An arginine on a strand of the target stood out in this site, offering a binder both a long, charged side chain and a backbone to pair with. Beside the strand lay helices lined with hydrophobic and polar residues. The target was coenzyme PQQ synthesis protein D (PqqD) from Clostridia, and the binder was a nanobody.

Target sequence: MKLKKEFLCHTTDQEAMLVPTGRAGFAGLVRGNKTLGIILNLLEKETTEAEIIAAMKARFDAPEEVLARDVRTALQNLRDVGALAE

Starting nanobody, numbered sequentially along the chain: QVQLVESGGGLVQAGGSLRLSCAVSGRISSDSPLGWFRQAPGKEREFVATITWGFDFELYADSVKGRFTISRDTAKNMVFLQMNSLKIEDTALYYCAVSSGLKGVPLNTEEAYGYWGQGTQVTVSS

Here is the predicted structure of the unmutated complex.
Amino acid sequence: MKLKKEFLCHTTDQEAMLVPTGRAGFAGLVRGNKTLGIILNLLEKETTEAEIIAAMKARFDAPEEVLARDVRTALQNLRDVGALAE
Amino acid sequence: QVQLVESGGGLVQAGGSLRLSCAVSGRISSDSPLGWFRQAPGKEREFVATITWGFDFELYADSVKGRFTISRDTAKNMVFLQMNSLKIEDTALYYCAVSSGLKGVPLNTEEAYGYWGQGTQVTVSS
């Protein structure tokens, strides 16, 4: 999976934004915190849910099941707006 | 039993700001998305913004991006809509909504939401 090229990712130390362009098929804006930004940056190249969860475990001192649930939720939200190429 | 009570609506001049609040009571899933919709006279109710679990994932309609900000207070079970740079076109009845938890249903559609408030009126004058 990766972000579709029709979506532009903008991340800072405070927040993340995902902006649909041209032929994205979605008219709106996605925002989130800097943690969502980490996930969006990983999705700039082909990756998997398992690799994303592993990367999150390396950055955060939290139970794996909590991280996995939150990652799955974020990925599903991205699928629902049509932002993922799988 | 889920109940939603909106507040903070009112009359404001174009270019002004308002902050809407929604108090959510009852049993809802801890990861249920919370959203705002609006309905202008003679129009269909339209999506404004939603916030969900998973790293403060926020979704905005194109018509409000950059002007409106959704936020939530988990401890108080509240959701907010900060509305800046208001336009006459923002005049509408604003509804708070809680997702029904259906998977694969887009969060920018009414079908994703199972519980609705009564609405709070926002009127923007020139």

All structures and outcomes here were computed, and none was tested experimentally.

At the start, the binder's E58 and Y60 paired backbone to backbone with the target's R31 (that arginine) and L29. In CDR2, F55 and F57 lay against the target's helices, and L59 against its F26 and V81. Every replacement was made in the nanobody, on the best design so far, called the baseline.

The variant with T52P in CDR2 and G104A in CDR3 was predicted to be a far worse binder than the baseline. T52 had only grazed the target's N77, and G104 its D80, yet the variant found no reliable pose. Both replacements restrict the backbone and may have distorted the loops, but their effects could not be separated.

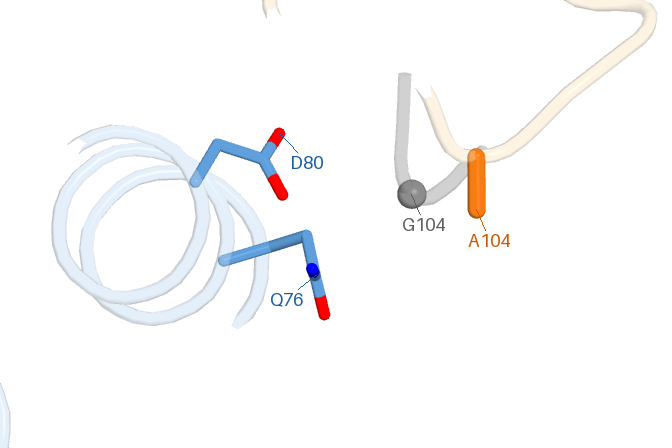
G104A is laid onto the baseline's pose near the target's Q76 and D80, with the old side chain gray, the new one orange and target residues blue. The close-ups each come from a single predicted structure, whose polar contacts are dashed; the discussion ignores those that don't recur across predictions.

With E58P in CDR2, the computed verdict was severe impairment. E58 had formed a backbone hydrogen bond and a salt bridge with the target's R31 while resting against it. Proline has neither an amide hydrogen nor a charge and fits strands poorly, which may explain why no convincing complex emerged.

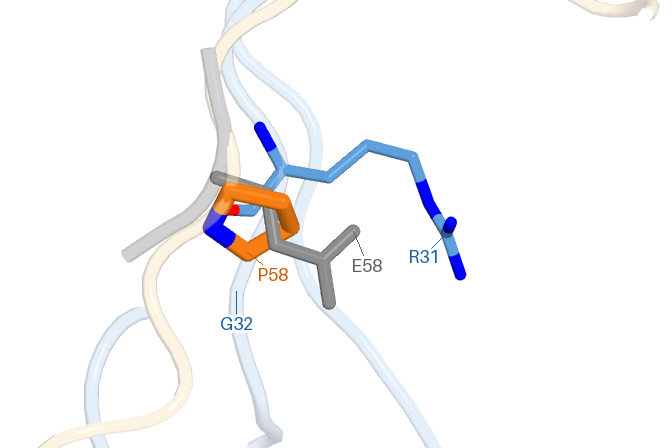
E58P is laid onto the baseline's pose beside the target's R31 and G32.

L107N in CDR3 was a predicted gain for binding and became the baseline. Like the leucine, the asparagine only brushed the target's N77, but the binder's T52 now hydrogen-bonded to that residue. The benefit may therefore have been indirect, through better seating of CDR2.

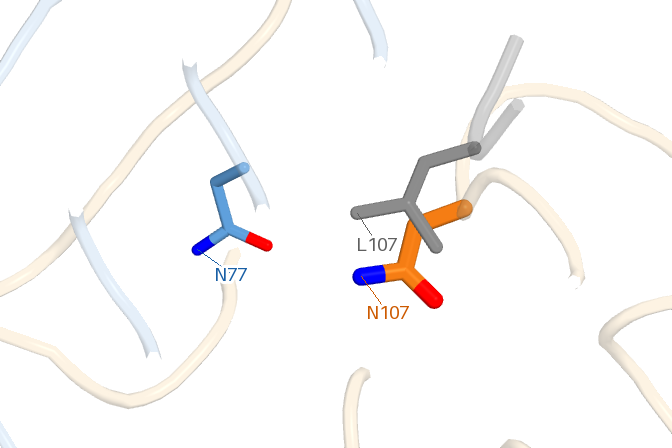
L107N is shown with the target's N77.

Against this baseline, T52V in CDR2 lost heavily on predicted affinity. Valine has nearly the shape of threonine but lacks the hydroxyl, the likely source of the hydrogen bond to the target's N77. The pose became uncertain, suggesting that this polar group mattered.

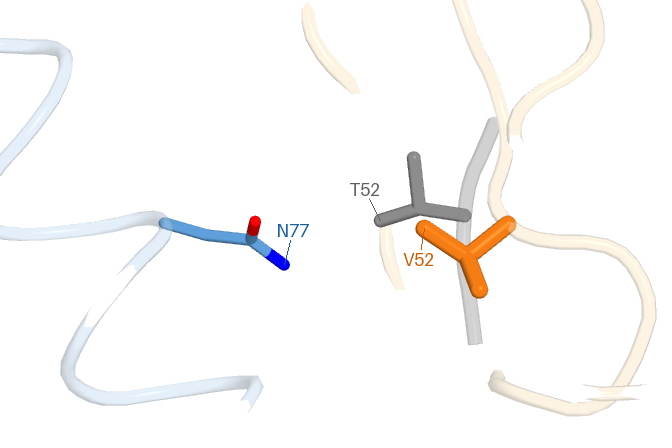
T52V is laid onto the baseline's pose next to the target's N77.

The K103L variant, altered in CDR3, was modelled as a much worse binder. It could not be placed reliably, although the lysine had made no lasting contact with the target. The contacts did not explain the loss.

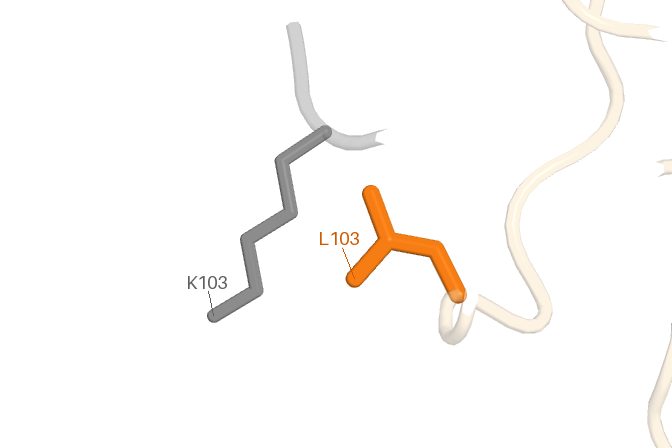
K103L is laid onto the baseline's pose, with no target residue near enough to draw.

When F57R was introduced in CDR2, predicted binding was badly impaired. The phenylalanine had nestled among the target's V30, L36, N77 and L78, and the arginine variant had no dependable pose. Burying a charge in this mostly hydrophobic patch was probably too costly.

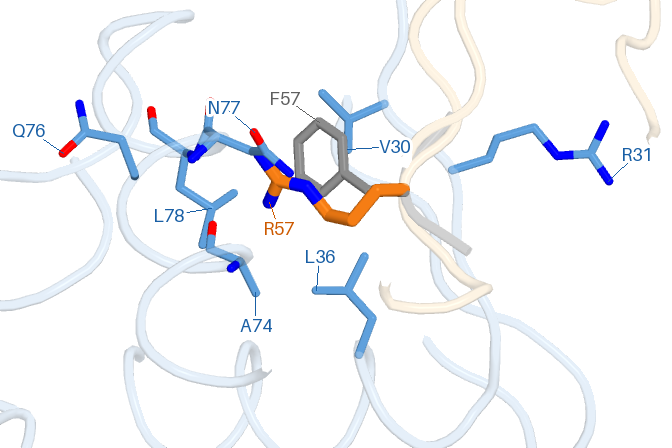
F57R is laid onto the baseline's pose among target residues including V30, L36, N77 and L78.

F55H with L59T, both in CDR2, was a large computed loss. F55 had hydrogen-bonded to the target's N33 through the backbone and covered its T35, L36, I39, M56, D70, V71 and A74, while L59 had met its F26 and V81. No trustworthy pose remained. Both replacements put smaller, more polar groups on hydrophobic surfaces, so either could have been responsible.

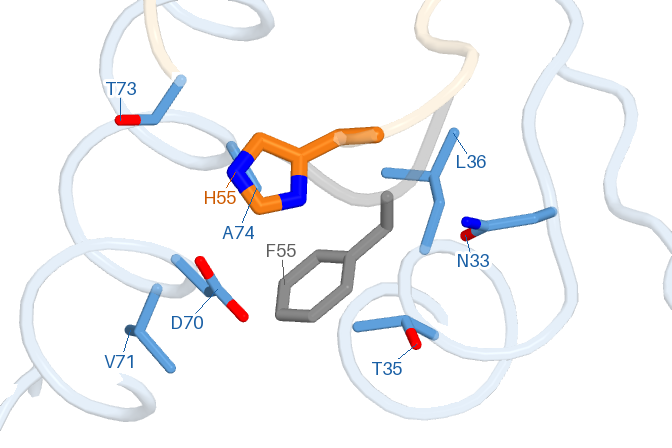
F55H is shown among target residues including N33, T35, L36, D70 and A74.

L59M in CDR2 lost to the baseline on predicted affinity. Methionine kept the contact with the target's V81 but not with F26, and the binder's W53 came away from the target's T73. Branched leucine apparently filled this space better than an unbranched chain of similar greasiness.

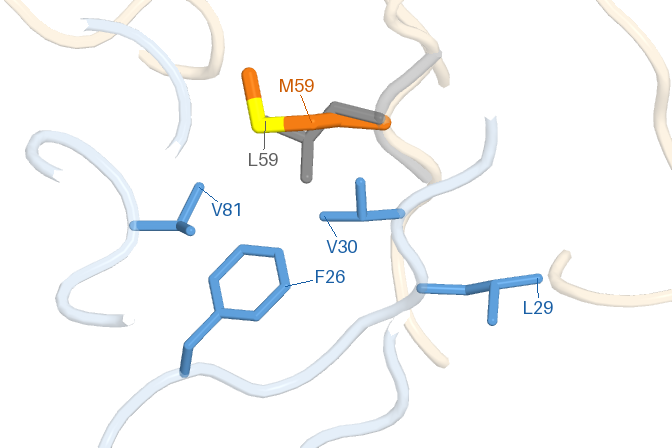
L59M is shown with the target's F26, L29, V30 and V81.

The E58Y variant in CDR2 was expected to bind far worse than the baseline. Here E58 had paired with and leaned on the target's R31, though without a steady salt bridge. Tyrosine left the complex poorly defined, perhaps because a bulky, neutral ring suited the arginine less than a flexible acid did.

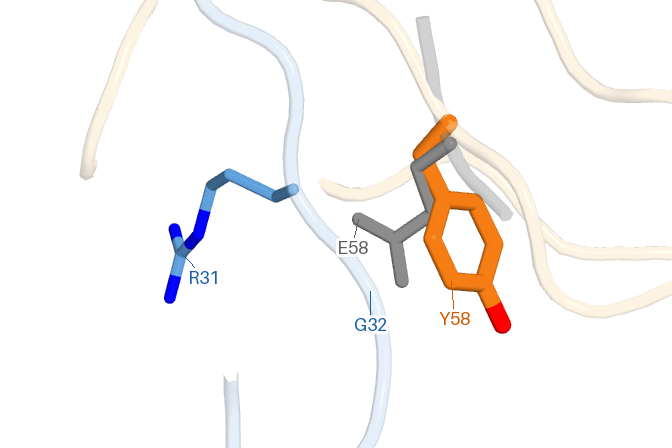
E58Y is shown beside the target's R31 and G32.

For F57P in CDR2, the modelled verdict was again severe impairment, with no credible pose. Proline removed the ring that had lain against the target's V30, L36, N77 and L78. It may also have bent the backbone next to the strand pairing.

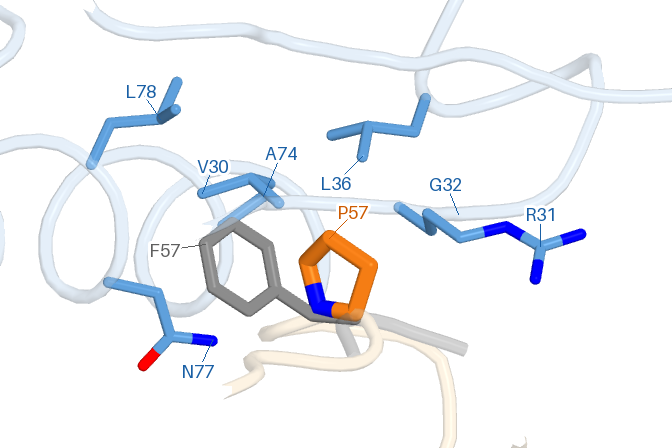
F57P is laid onto the baseline's pose among target residues including V30, L36, N77 and L78.

E58L in CDR2 was a large predicted loss for binding. Leucine retained both the backbone bond and the packing with the target's R31, but the nanobody shifted. The binder's D31 lost its salt bridge to the target's R69, and its W53 left the target's R69 and D70. Preserving the local contacts was evidently not enough, possibly because the acid had helped orient the binder.

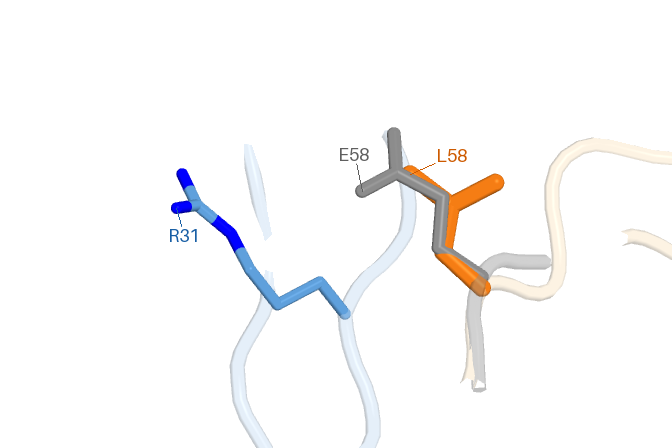
E58L is shown against the target's R31.

E58A, at the same position, also lost on computed affinity, though less steeply. The backbone bond to the target's R31 survived, while the side-chain packing disappeared. Taken together, these replacements suggested that glutamate was preferred here, and that a small side chain did less harm than a bulky neutral one or proline.

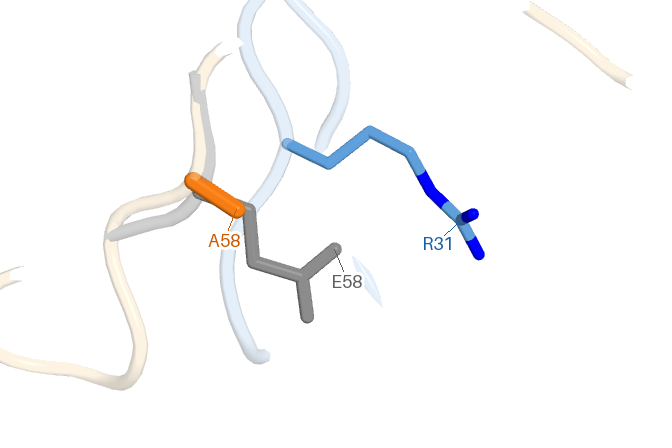
E58A is shown against the target's R31.

The variant combining K103L and N108Y in CDR3 was predicted to be a better binder, and both were carried forward. Position 103 still made no lasting contact, but Y108 lay against the target's F26 and V81, where asparagine had only skimmed F26. The binder's F55, D56 and L59 gained contacts with the target's T73, N33 and V30 respectively, while its D31 and W53 lost theirs around the target's R69 and D70. Since K103L alone had fared badly on the same baseline, the aromatic ring probably made the difference, although N108Y was never tried alone.

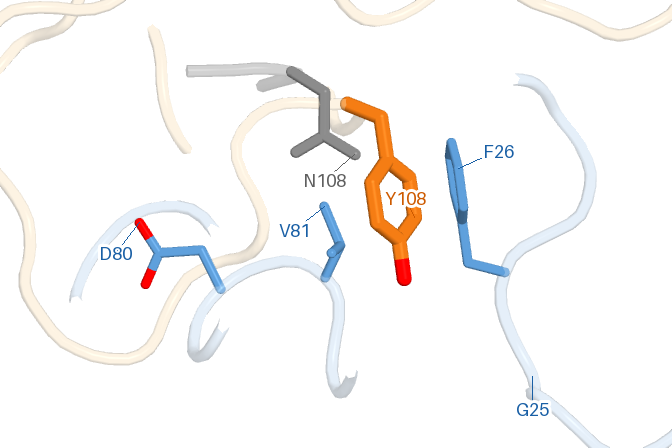
N108Y is shown with the target's G25, F26, D80 and V81.

With L102R in CDR3, the predicted verdict was improvement, and the replacement was kept. Neither side chain touched the target steadily, and the binder's F55 merely exchanged the target's T73 for I39. The contacts offered no clear reason for the gain.

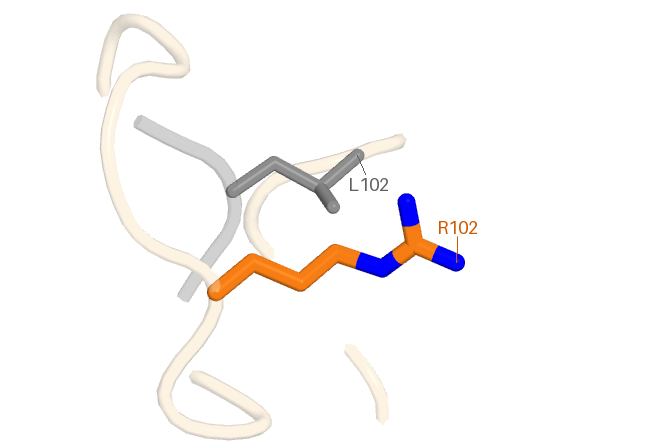
L102R is shown with no target residue near enough to draw.

F57L in CDR2 with Y108P in CDR3 was a heavy loss for modelled binding and gave no reliable pose. The pair removed one ring from the target's V30, L36, N77 and L78 and another from its F26 and V81. Reduced hydrophobic coverage was a plausible cause, but neither replacement could be singled out.

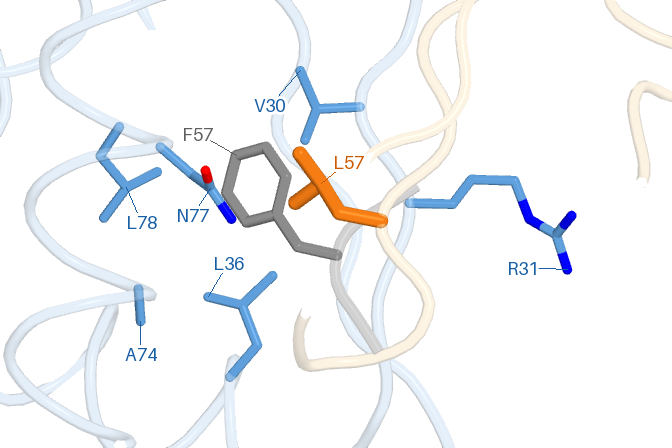
F57L is shown among target residues including V30, L36, N77 and L78.

D56G in CDR2 with N107I in CDR3 lost by a wide margin on predicted affinity. D56 had rested on the target's G32 and N33, whereas glycine hardly reached them or R31. Isoleucine gave up the hydrogen bond that N107 by then made to the target's N77, instead bonding to the backbone of D80 and lying against D80 and V81. The binder's F55 gained a backbone bond to the target's N33, and its Y60 stopped packing against the target's L29. A glycine-loosened CDR2 may have outweighed the new contacts, though the pair left that open.

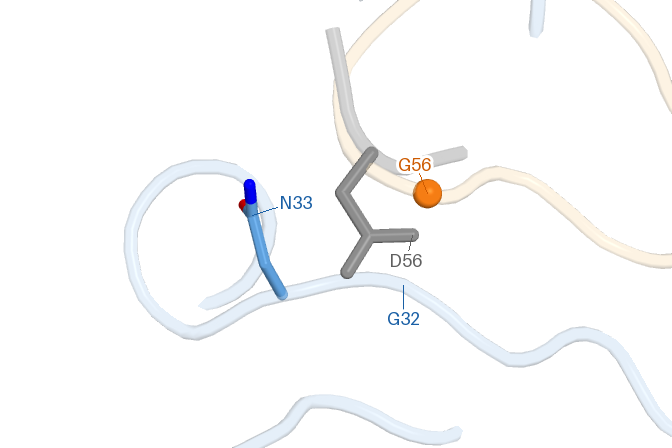
D56G is shown beside the target's G32 and N33.

The variant with D56L in CDR2 and Y108S in CDR3 was computed to be a far worse binder and had no settled pose. Leucine put a greasy group where aspartate had met the target's G32 and polar N33. Serine was probably too small to cover the target's F26 and V81. Either could have accounted for the result.

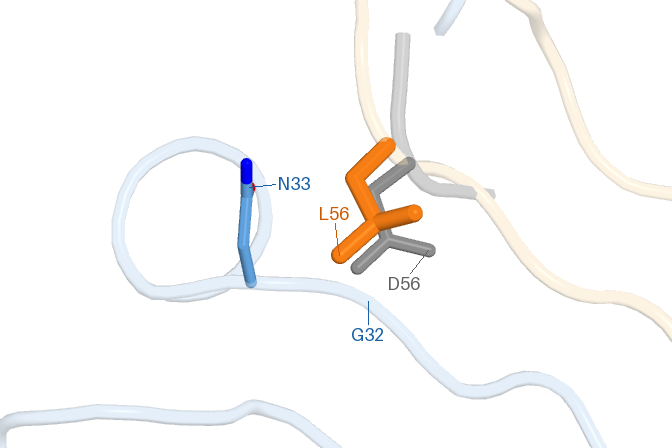
D56L is shown beside the target's G32 and N33.

When P33R in CDR1 and N107L in CDR3 were introduced, predicted binding improved, and both were retained. The proline had made no lasting contact, whereas the binder's new R33 hydrogen-bonded to the target's N77 and formed a salt bridge with its D80. The restored L107 traded the asparagine's bond to N77 for a backbone bond to D80 and packing against D80 and V81. The binder's F57 reached the target's V81 and its L103 reached Q76, while F55 moved from the target's I39 to T73 and L59 left the target's V30. Arginine may have taken over the polar role and freed position 107 for packing, but neither replacement was isolated.

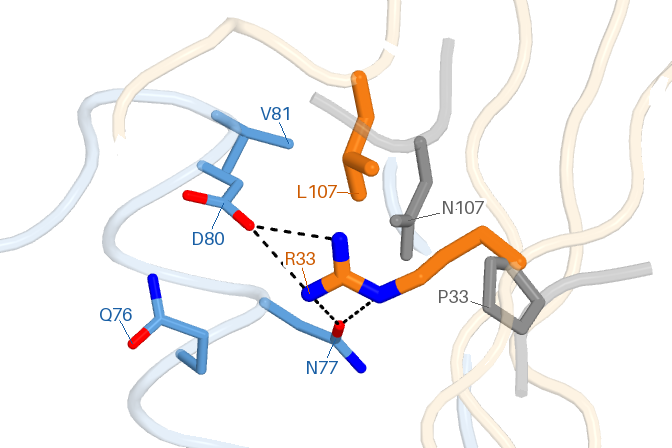
N107L and P33R are shown with the target's Q76, N77, D80 and V81.

That design was the best overall. It differed from the start by P33R, L102R, K103L and N108Y, had a confidently modelled interface, and was predicted to bind far better.

Final nanobody: QVQLVESGGGLVQAGGSLRLSCAVSGRISSDSRLGWFRQAPGKEREFVATITWGFDFELYADSVKGRFTISRDTAKNMVFLQMNSLKIEDTALYYCAVSSGRLGVPLYTEEAYGYWGQGTQVTVSS

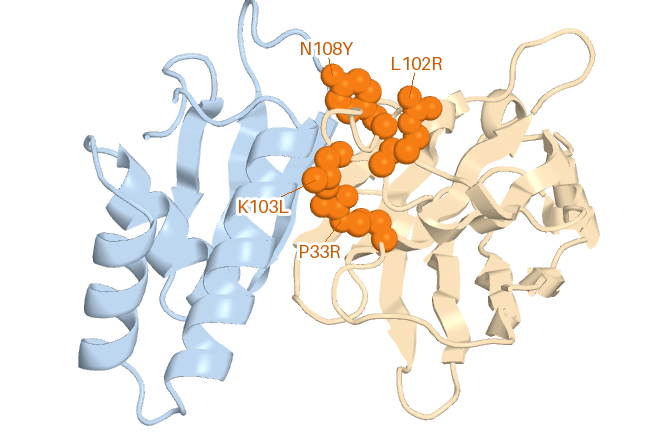
The whole final complex is shown with the target pale blue, the binder pale orange and the side chains that differ from the start as orange spheres.

The predictions favored an intact CDR2 and adjoining framework, with the binder's E58, Y60 and D62 paired to the backbone of the target's R31, L29 and A27. Position 58 did best as glutamate, and position 57 as phenylalanine, set against the target's V30, L36 and L78. The target's F26 and V81 were best served by leucine at binder position 59, with tyrosine at 108 and leucine at 107 alongside. Its N77 and D80 suited polar partners, a threonine at binder position 52 and an arginine at 33. The support for the binder's F55, D56, R33, L107 and Y108 came only from paired replacements and was less certain, and the benefit of its R102 remained unexplained.

The predictions argued against proline in CDR2, a charge at position 57, a bulky neutral side chain at 58, loss of the hydroxyl at 52, and smaller or more polar substitutes for the residues covering the target's hydrophobic patches.